# Antibody Fv mutants against DNA polymerase III subunit chi

The target is DNA polymerase III subunit chi from Alteromonas.

Target sequence: MPQVVFHALSSEQQAPQRACELVADAYTKRQRCRILCATQKQAEEVDELLWQFPADRFIPHNMYGEGPASGTPVEICWQPQQIEKCHVIVNLTDELVSNPQQFLFIYDFVPADEDAKQKARLRYKHYQQAGYAMQFESVEN

Starting Fv (heavy chain H: and light chain L:, each numbered sequentially): VH: QVQLQQSGAELVKPGASVKLSCKASGYTFTRYDMNWVRQRPEQGLEWIGWINPYNGETQYNEKFKGKATLTTDTSSSTAYMQLSRLTSEDSAVYFCARESFANGMDYWGQGTLVTVSA VL: DIVMTQSPATLSVTPGDRVSLSCRASQSLSKLVHWYQQKSHESPRLLIKYISKLESGIPSRFSGSGSGSDFTLSINSVEPEDVGVYYCQNTQGLPLTFGAGTKLELK

Structure prediction before any mutation:
Amino acid sequence: MPQVVFHALSSEQQAPQRACELVADAYTKRQRCRILCATQKQAEEVDELLWQFPADRFIPHNMYGEGPASGTPVEICWQPQQIEKCHVIVNLTDELVSNPQQFLFIYDFVPADEDAKQKARLRYKHYQQAGYAMQFESVEN
Amino acid sequence: QVQLQQSGAELVKPGASVKLSCKASGYTFTRYDMNWVRQRPEQGLEWIGWINPYNGETQYNEKFKGKATLTTDTSSSTAYMQLSRLTSEDSAVYFCARESFANGMDYWGQGTLVTVSA
Amino acid sequence: DIVMTQSPATLSVTPGDRVSLSCRASQSLSKLVHWYQQKSHESPRLLIKYISKLESGIPSRFSGSGSGSDFTLSINSVEPEDVGVYYCQNTQGLPLTFGAGTKLELK
């Protein structure tokens, strides 16, 4: 069973920036990552962002269907069928992650916006009721 | 100001049912789960269950399945708990408490005393 | 069920004392551990959420710490108004569970 981790976002934080931090950390632990975006346009934005952020590290990455034949540690996707087994999936969509058993970690977000927070609450409760190992990372003060 | 106003004390006979209410004000009712918690003397706090007013979804502590039924009325911002087939073991104070997202229960009602006596 | 075991059951203190209240979970938990204070004839009051985050309006003499299965609530200088029962709570697993409480009383 994967661990499902929900990361709270302050009003100053955006999920894509937090996703970049999470995959950078996972990369230092030699974990293979996927970032699942809602659209190809968002995936393109995340791809560009990951070149710039975190500013103190280089994270090898590519969009699905691009990059070297041997792959990179971080792959950016925008359709569920593009997702293959890996250590970490970071969910930037409003939907549950399909086939959760193929991951060690599922990272999700709790936005500050109340409507988006409600959608995150529904996802959290679905995973919790299904018996997954839940974790929650609060906004630090 | 967030406030949870609970219904008054109940004195009931064994075998009866009671329906407790918890009226919320000062916040958007559908954005928070409503928990119910029992406190018997010397036993501390026991979680009964929660209801999400947004969609009516519930989760119960197995100990209270068949005993407690949680509902809401979103038009009146009120949560309800029906306790059925009461016994003396059900005599306690019952609290409602809101919770956003596993954040802990940040606002509590004043509690409703239920006394089950022959 | 995740069992939250609190110790001691009762702690008698003098104002100004530094005290620590222990809470042990039956399994390793993430940050989904919270602390409540209940004064006589009152509803519980959330003190600390996520192990160590102080709730708004709670005096800074309260702090929380811990990881894994061991969690601590500390009061660095007890005041007479701190008398009451303190509960830890798990919100990671279902059912949600509270410890049995630690009663803080003055000598």

All structures, and all judgments of whether a mutation strengthens, weakens or preserves binding, are computed rather than measured.

## 1. H:Y54Q, H:Q59L and L:L32Y

Were the binder to take on H:Y54Q, H:Q59L and L:L32Y, the predicted result would be a large loss of binding. In the starting design, H:Tyr54 lies against Gln118 (unprefixed residues are the target's), H:Gln59 hydrogen-bonds to Gln129, and L:Leu32 rests on Gln135 and Phe136. Leucine cannot make that hydrogen bond, but the mutant has no reliable pose, and no single mutation can be blamed. The starting design remains the current lead.

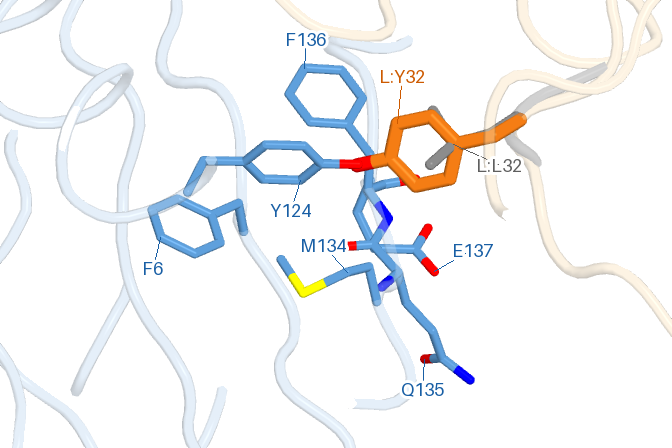
L:L32Y laid onto the earlier pose near Gln135 and Phe136, with the old side chain gray, the new one orange and target residues blue. Each close-up shows one of several predicted models, with close polar atoms joined by dashes; some don't hold up in repeat predictions, and the text doesn't count them.

## 2. H:E57D, L:K31Y and L:G93N

Together, H:E57D, L:K31Y and L:G93N seem to diminish predicted affinity. In the current lead, H:Glu57 hydrogen-bonds to Gln129, L:Lys31 forms a salt bridge with Glu137, and L:Gly93 grazes Gln128. Aspartate has a shorter reach and tyrosine lacks the positive charge; either could matter, though the mutant's placement is uncertain.

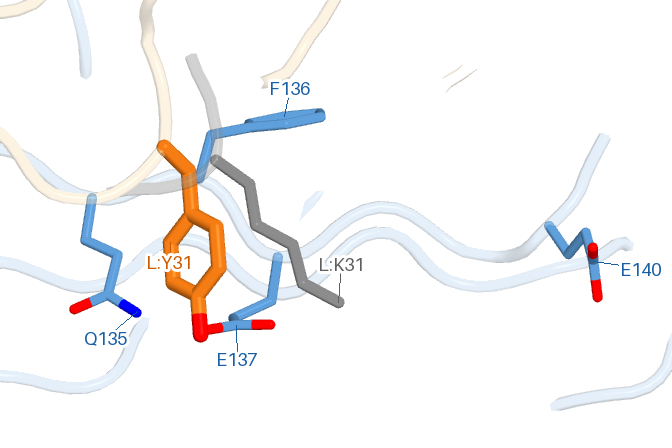
L:K31Y beside Gln135, Phe136 and Glu137.

## 3. H:N103M

H:N103M pushes modelled binding downward. H:Asn103, in CDR-H3, makes only glancing contact with Phe136. Methionine might seem a natural partner for an aromatic ring, but the mutant cannot be placed with confidence, and the contacts do not explain the loss.

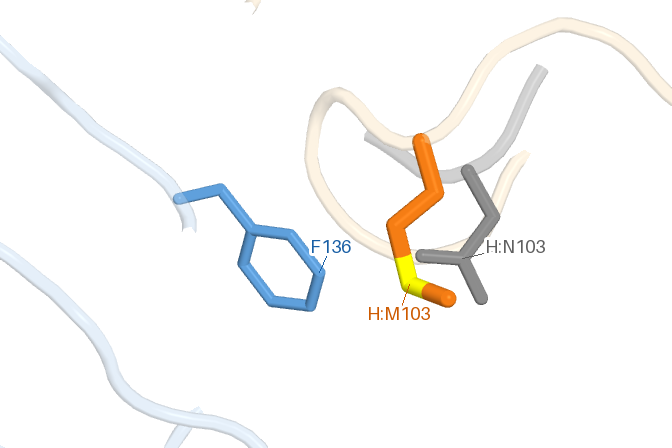
H:N103M beside Phe136.

## 4. H:Y54Q, L:L32Y and L:L94D

With H:Y54Q, L:L32Y and L:L94D, the expected result is a large loss of binding. Besides altering the contacts with Gln118, Gln135 and Phe136, this mutant puts a charge where L:Leu94 sits against Gln128. No dependable pose emerges. The two mutations shared with mutant 1 fall under suspicion, but neither is isolated.

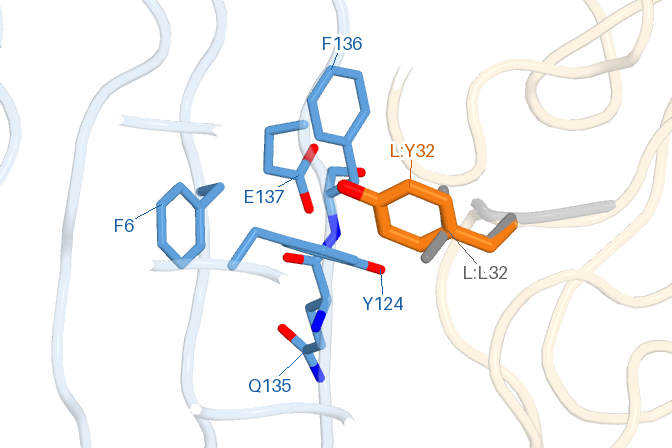
L:L32Y laid onto the earlier pose near Tyr124, Gln135 and Phe136.

## 5. H:E57I

H:E57I appears to reduce predicted affinity sharply. Isoleucine cannot reproduce the hydrogen bond from H:Glu57 to Gln129, and the binding mode becomes uncertain. A nonpolar side chain at this CDR-H2 position may be a poor neighbour for the target's amide.

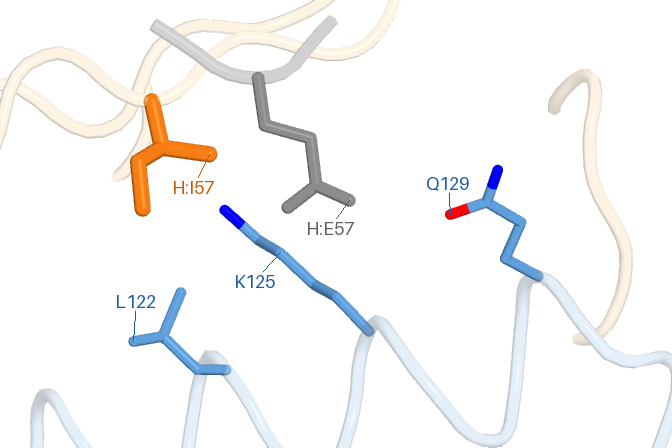
H:E57I near Leu122, Lys125 and Gln129.

## 6. H:E57N, H:S100K and L:G93L

The combination of H:E57N, H:S100K and L:G93L drives modelled binding far down. The mutations affect the Gln129 hydrogen bond, a serine whose backbone bonds to Arg121, and the glycine near Gln128. Lysine may be repelled by Arg121, and leucine adds bulk where there was no side chain, but without a trustworthy pose these remain conjectures.

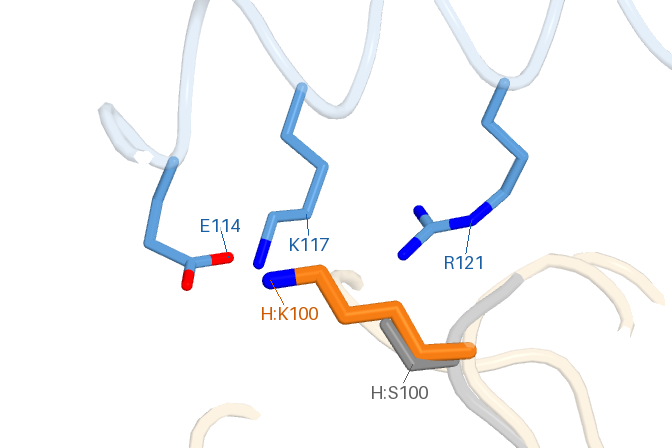
H:S100K laid onto the earlier pose near Glu114, Lys117 and Arg121.

## 7. H:F101L

Were the binder to adopt H:F101L, the prediction would be weaker binding. H:Phe101 in CDR-H3 nestles among Val110, Ala120, Arg121, Tyr124 and Phe136. The mutant's pose is unresolved, but leucine, though hydrophobic, probably fills this pocket less well than a broad, flat ring.

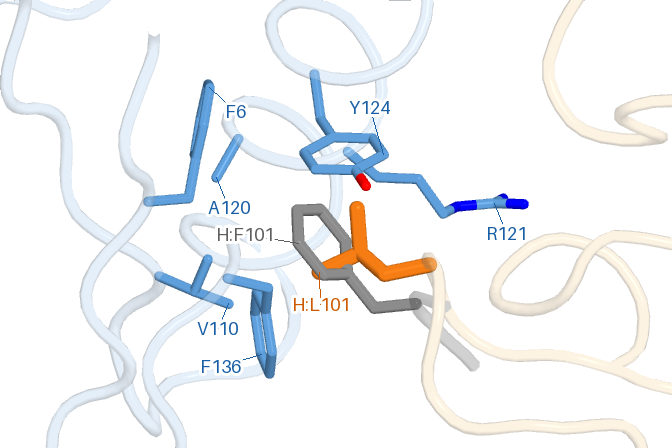
H:F101L among Val110, Ala120, Arg121, Tyr124 and Phe136.

## 8. H:D33E

H:D33E seems to enhance predicted affinity. H:Asp33 in CDR-H1 forms a salt bridge with Lys125 alone, whereas glutamate pairs with both Lys125 and Arg121 and also lies along the arginine. The extra methylene presumably lets the carboxylate reach two basic residues one helical turn apart. Hydrogen bonds also appear from H:Asn52 to Gln118 and from H:Tyr54 to Asp115. This mutant becomes the current lead.

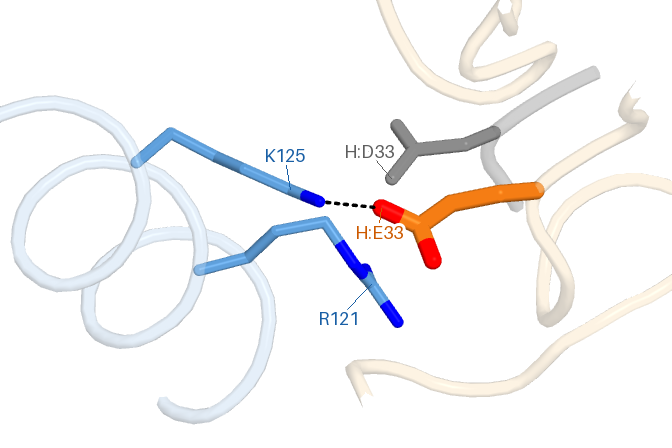
H:D33E with Arg121 and Lys125.

## 9. H:E57N

On its own, H:E57N sends computed binding steeply downward. In the current lead, H:Glu57 merely brushes Leu122, so the old contacts do not account for so large an effect. Asparagine is shorter and uncharged, but no credible pose shows which difference matters.

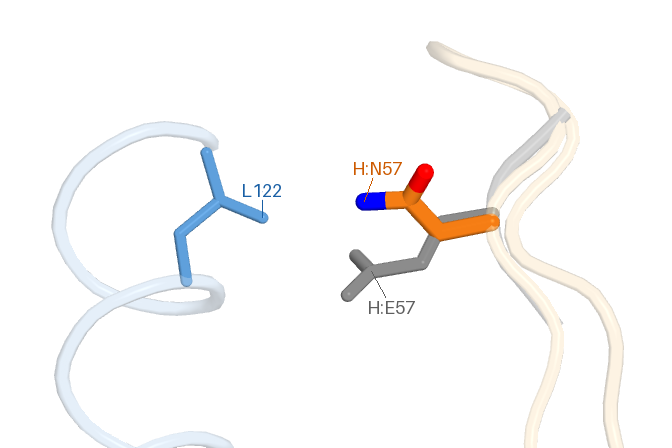
H:E57N laid onto the earlier pose near Leu122.

## 10. L:S30N

Introducing L:S30N is predicted to improve binding. L:Ser30 in CDR-L1 hydrogen-bonds to the Met134 backbone and contacts Gln135. Asparagine keeps both interactions and adds a hydrogen bond to Gln3, suggesting that its longer amide can link two of the target's strands. The current lead now carries H:D33E and L:S30N.

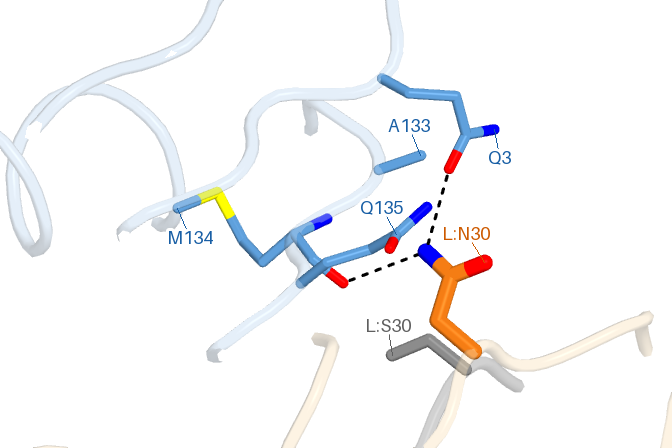
L:S30N with Gln3, Met134 and Gln135.

## 11. H:Y32H, H:N52Q and L:G93R

Jointly, H:Y32H, H:N52Q and L:G93R seem to diminish modelled affinity greatly. H:His32 skims Gln118 and Arg121, where tyrosine had no stable contact. H:Gln52 gives up the Gln118 hydrogen bond and only grazes Leu122 and Lys125, while L:Arg93 bonds to the Gly131 backbone. H:Arg31 gains bonds to Asp115 and Arg121, but the H:Tyr54–Asp115 and L:Asn30–Gln3 bonds disappear. With gains and losses mixed, the cause is unclear.

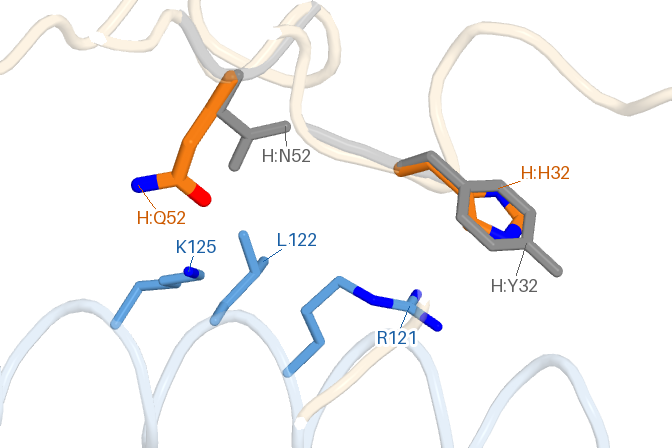
H:N52Q and H:Y32H near Arg121, Leu122 and Lys125, with the old binder laid onto the new pose.

## 12. H:E57V, H:F101L and L:L94R

H:E57V, H:F101L and L:L94R together push predicted binding far downward. They replace the glutamate near Leu122, the ring in the Tyr124–Phe136 pocket, and the leucine against Gln128 and Gln129. The complex cannot be modelled reliably. The result agrees with mutants 5 and 7 and says little about the arginine.

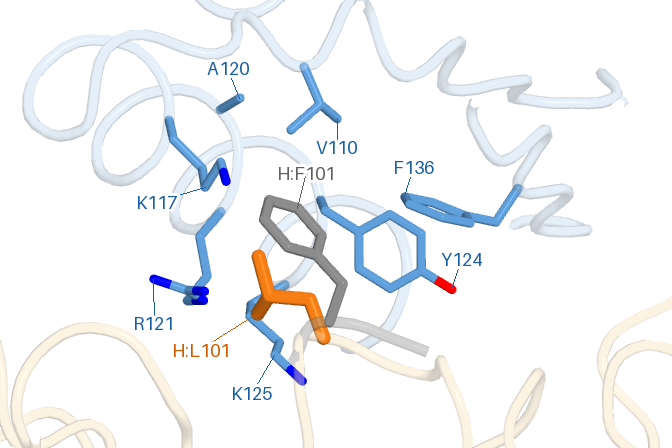
H:F101L laid onto the earlier pose among Val110, Arg121, Tyr124 and Phe136.

## 13. H:N52Q, H:E57N and L:L96Y

Were the binder to take on H:N52Q, H:E57N and L:L96Y, the predicted result would be improved binding. H:Gln52 trades the Gln118 hydrogen bond for packing against Lys125, and H:Asn57 bonds to Gln129, where glutamate only brushed Leu122. In CDR-L3, L:Leu96 scarcely reaches Gln128, whereas tyrosine rests on it and hydrogen-bonds to both Gln128 and Lys125. H:Trp50 gains a bond to Gln128 and H:Arg31 gains bonds to Asp115 and Arg121, although H:Glu33 loses both salt bridges and H:Tyr54 its Asp115 bond.

The polar network along this helix plausibly outweighs those losses. Since H:E57N alone is unfavorable, its effect seems to depend on its companions, but no mutation can be credited individually. All three join the current lead.

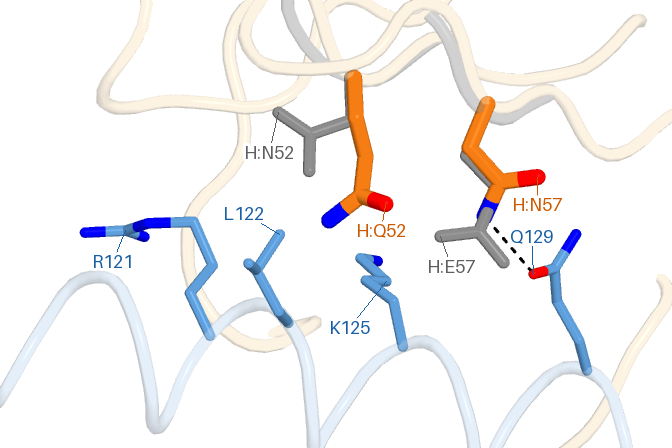
H:N52Q and H:E57N near Lys125 and Gln129, with the old binder laid onto the new pose.

## 14. H:Q52L, H:E99Y and H:F101I

H:Q52L, H:E99Y and H:F101I appear to weaken predicted affinity severely. H:Leu52 still lies against Lys125, but H:Tyr99 forfeits the glutamate's salt bridge to that lysine. H:Ile101 retains only Tyr124 and Phe136 of the pocket and loses a backbone hydrogen bond to Tyr124. H:Glu33 pairs with Lys125 again, which apparently does not compensate. The underfilled pocket is a likely contributor, as in mutant 7.

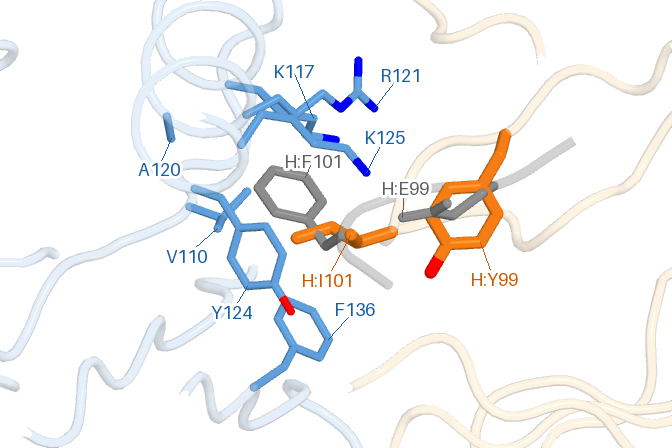
H:F101I and H:E99Y near Arg121, Tyr124, Lys125 and Phe136.

## 15. H:R31P

H:R31P moves computed binding downward. H:Arg31 in CDR-H1 forms salt bridges with Glu114 and Asp115 and a backbone hydrogen bond to Arg121. Proline keeps none of these, making only faint contact with Gln118 and Arg121, and the H:Ser100–Arg121 bond also goes. The acidic pair probably favors a positive partner, though proline's rigid backbone may contribute too.

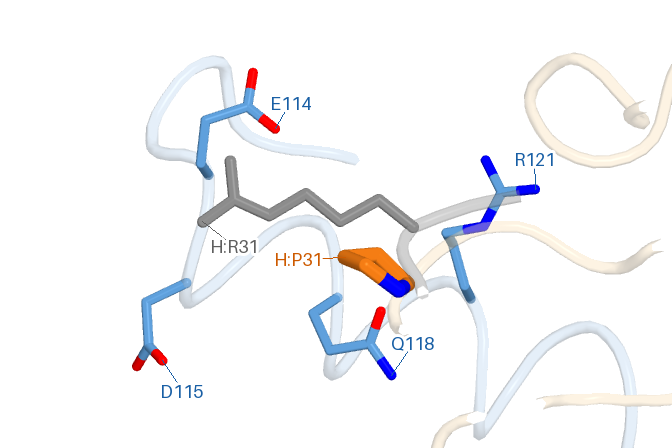
H:R31P near Glu114, Asp115, Gln118 and Arg121.

## 16. H:M105F

With H:M105F, the expected result is essentially no change in binding. Neither side chain makes lasting contact with the target. Shifts elsewhere seem to cancel: H:Glu33 regains its Arg121 salt bridge, for example, while H:Arg31 loses the one to Glu114. The current lead keeps methionine.

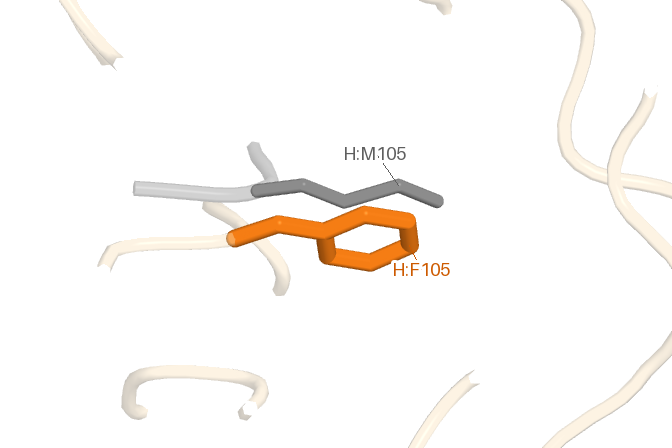
H:M105F, with no target residue close enough to be drawn.

## 17. H:N57F

H:N57F seems to diminish modelled affinity substantially. H:Asn57 hydrogen-bonds to Gln129, whereas phenylalanine finds no persistent partner. As with isoleucine and valine, a nonpolar side chain appears ill suited to this position. The current lead is unchanged.

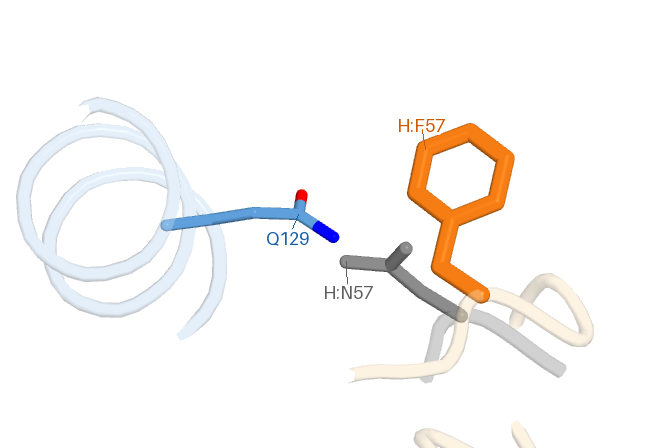
H:N57F near Gln129.

## Final design and target preferences

The best design is mutant 13, carrying H:D33E, H:N52Q, H:E57N, L:S30N and L:L96Y. It has a confidently modelled interface and is predicted to bind far better than the starting Fv.

Final sequence: VH: QVQLQQSGAELVKPGASVKLSCKASGYTFTRYEMNWVRQRPEQGLEWIGWIQPYNGNTQYNEKFKGKATLTTDTSSSTAYMQLSRLTSEDSAVYFCARESFANGMDYWGQGTLVTVSA VL: DIVMTQSPATLSVTPGDRVSLSCRASQSLNKLVHWYQQKSHESPRLLIKYISKLESGIPSRFSGSGSGSDFTLSINSVEPEDVGVYYCQNTQGLPYTFGAGTKLELK

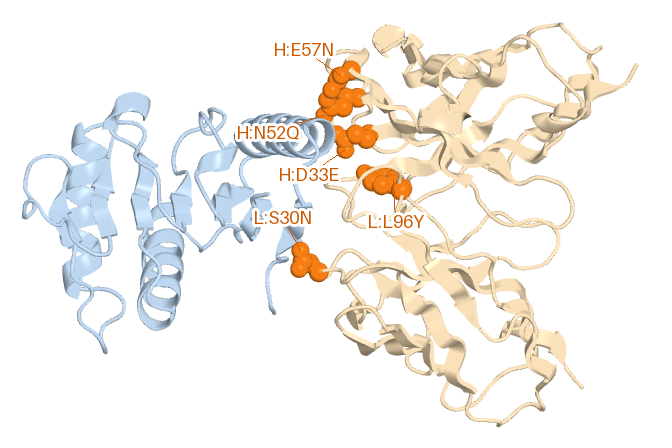
The final complex, with the target pale blue, the binder pale orange and side chains that differ from the start as orange spheres.

The predictions favor an aromatic anchor surrounded by matched charges and hydrogen bonds. H:Phe101 fills the pocket formed by Val110, Lys117, Ala120, Arg121, Tyr124 and Phe136. H:Arg31 meets the acidic Glu114 and Asp115, and L:Lys31 meets Glu137. The basic Arg121 and Lys125 suit glutamates: H:Glu99 pairs with Lys125, and glutamate is preferred over aspartate at H:33, although in the final model it packs against both without salt bridges.

Gln128 and Gln129 favor hydrogen-bonding partners, supplied by H:Trp50, H:Asn57, H:Gln59 and L:Tyr96, with H:Asn57 supported only in company with H:Gln52 and L:Tyr96. Beside Gln135, asparagine is preferred over serine at L:30. The predictions argue against smaller aliphatic residues at H:101, nonpolar residues at H:57, proline at H:31 and methionine at H:103. Evidence against replacing H:Tyr54, L:Leu32, L:Gly93 or L:Leu94 is weaker, because it comes only from combined mutations.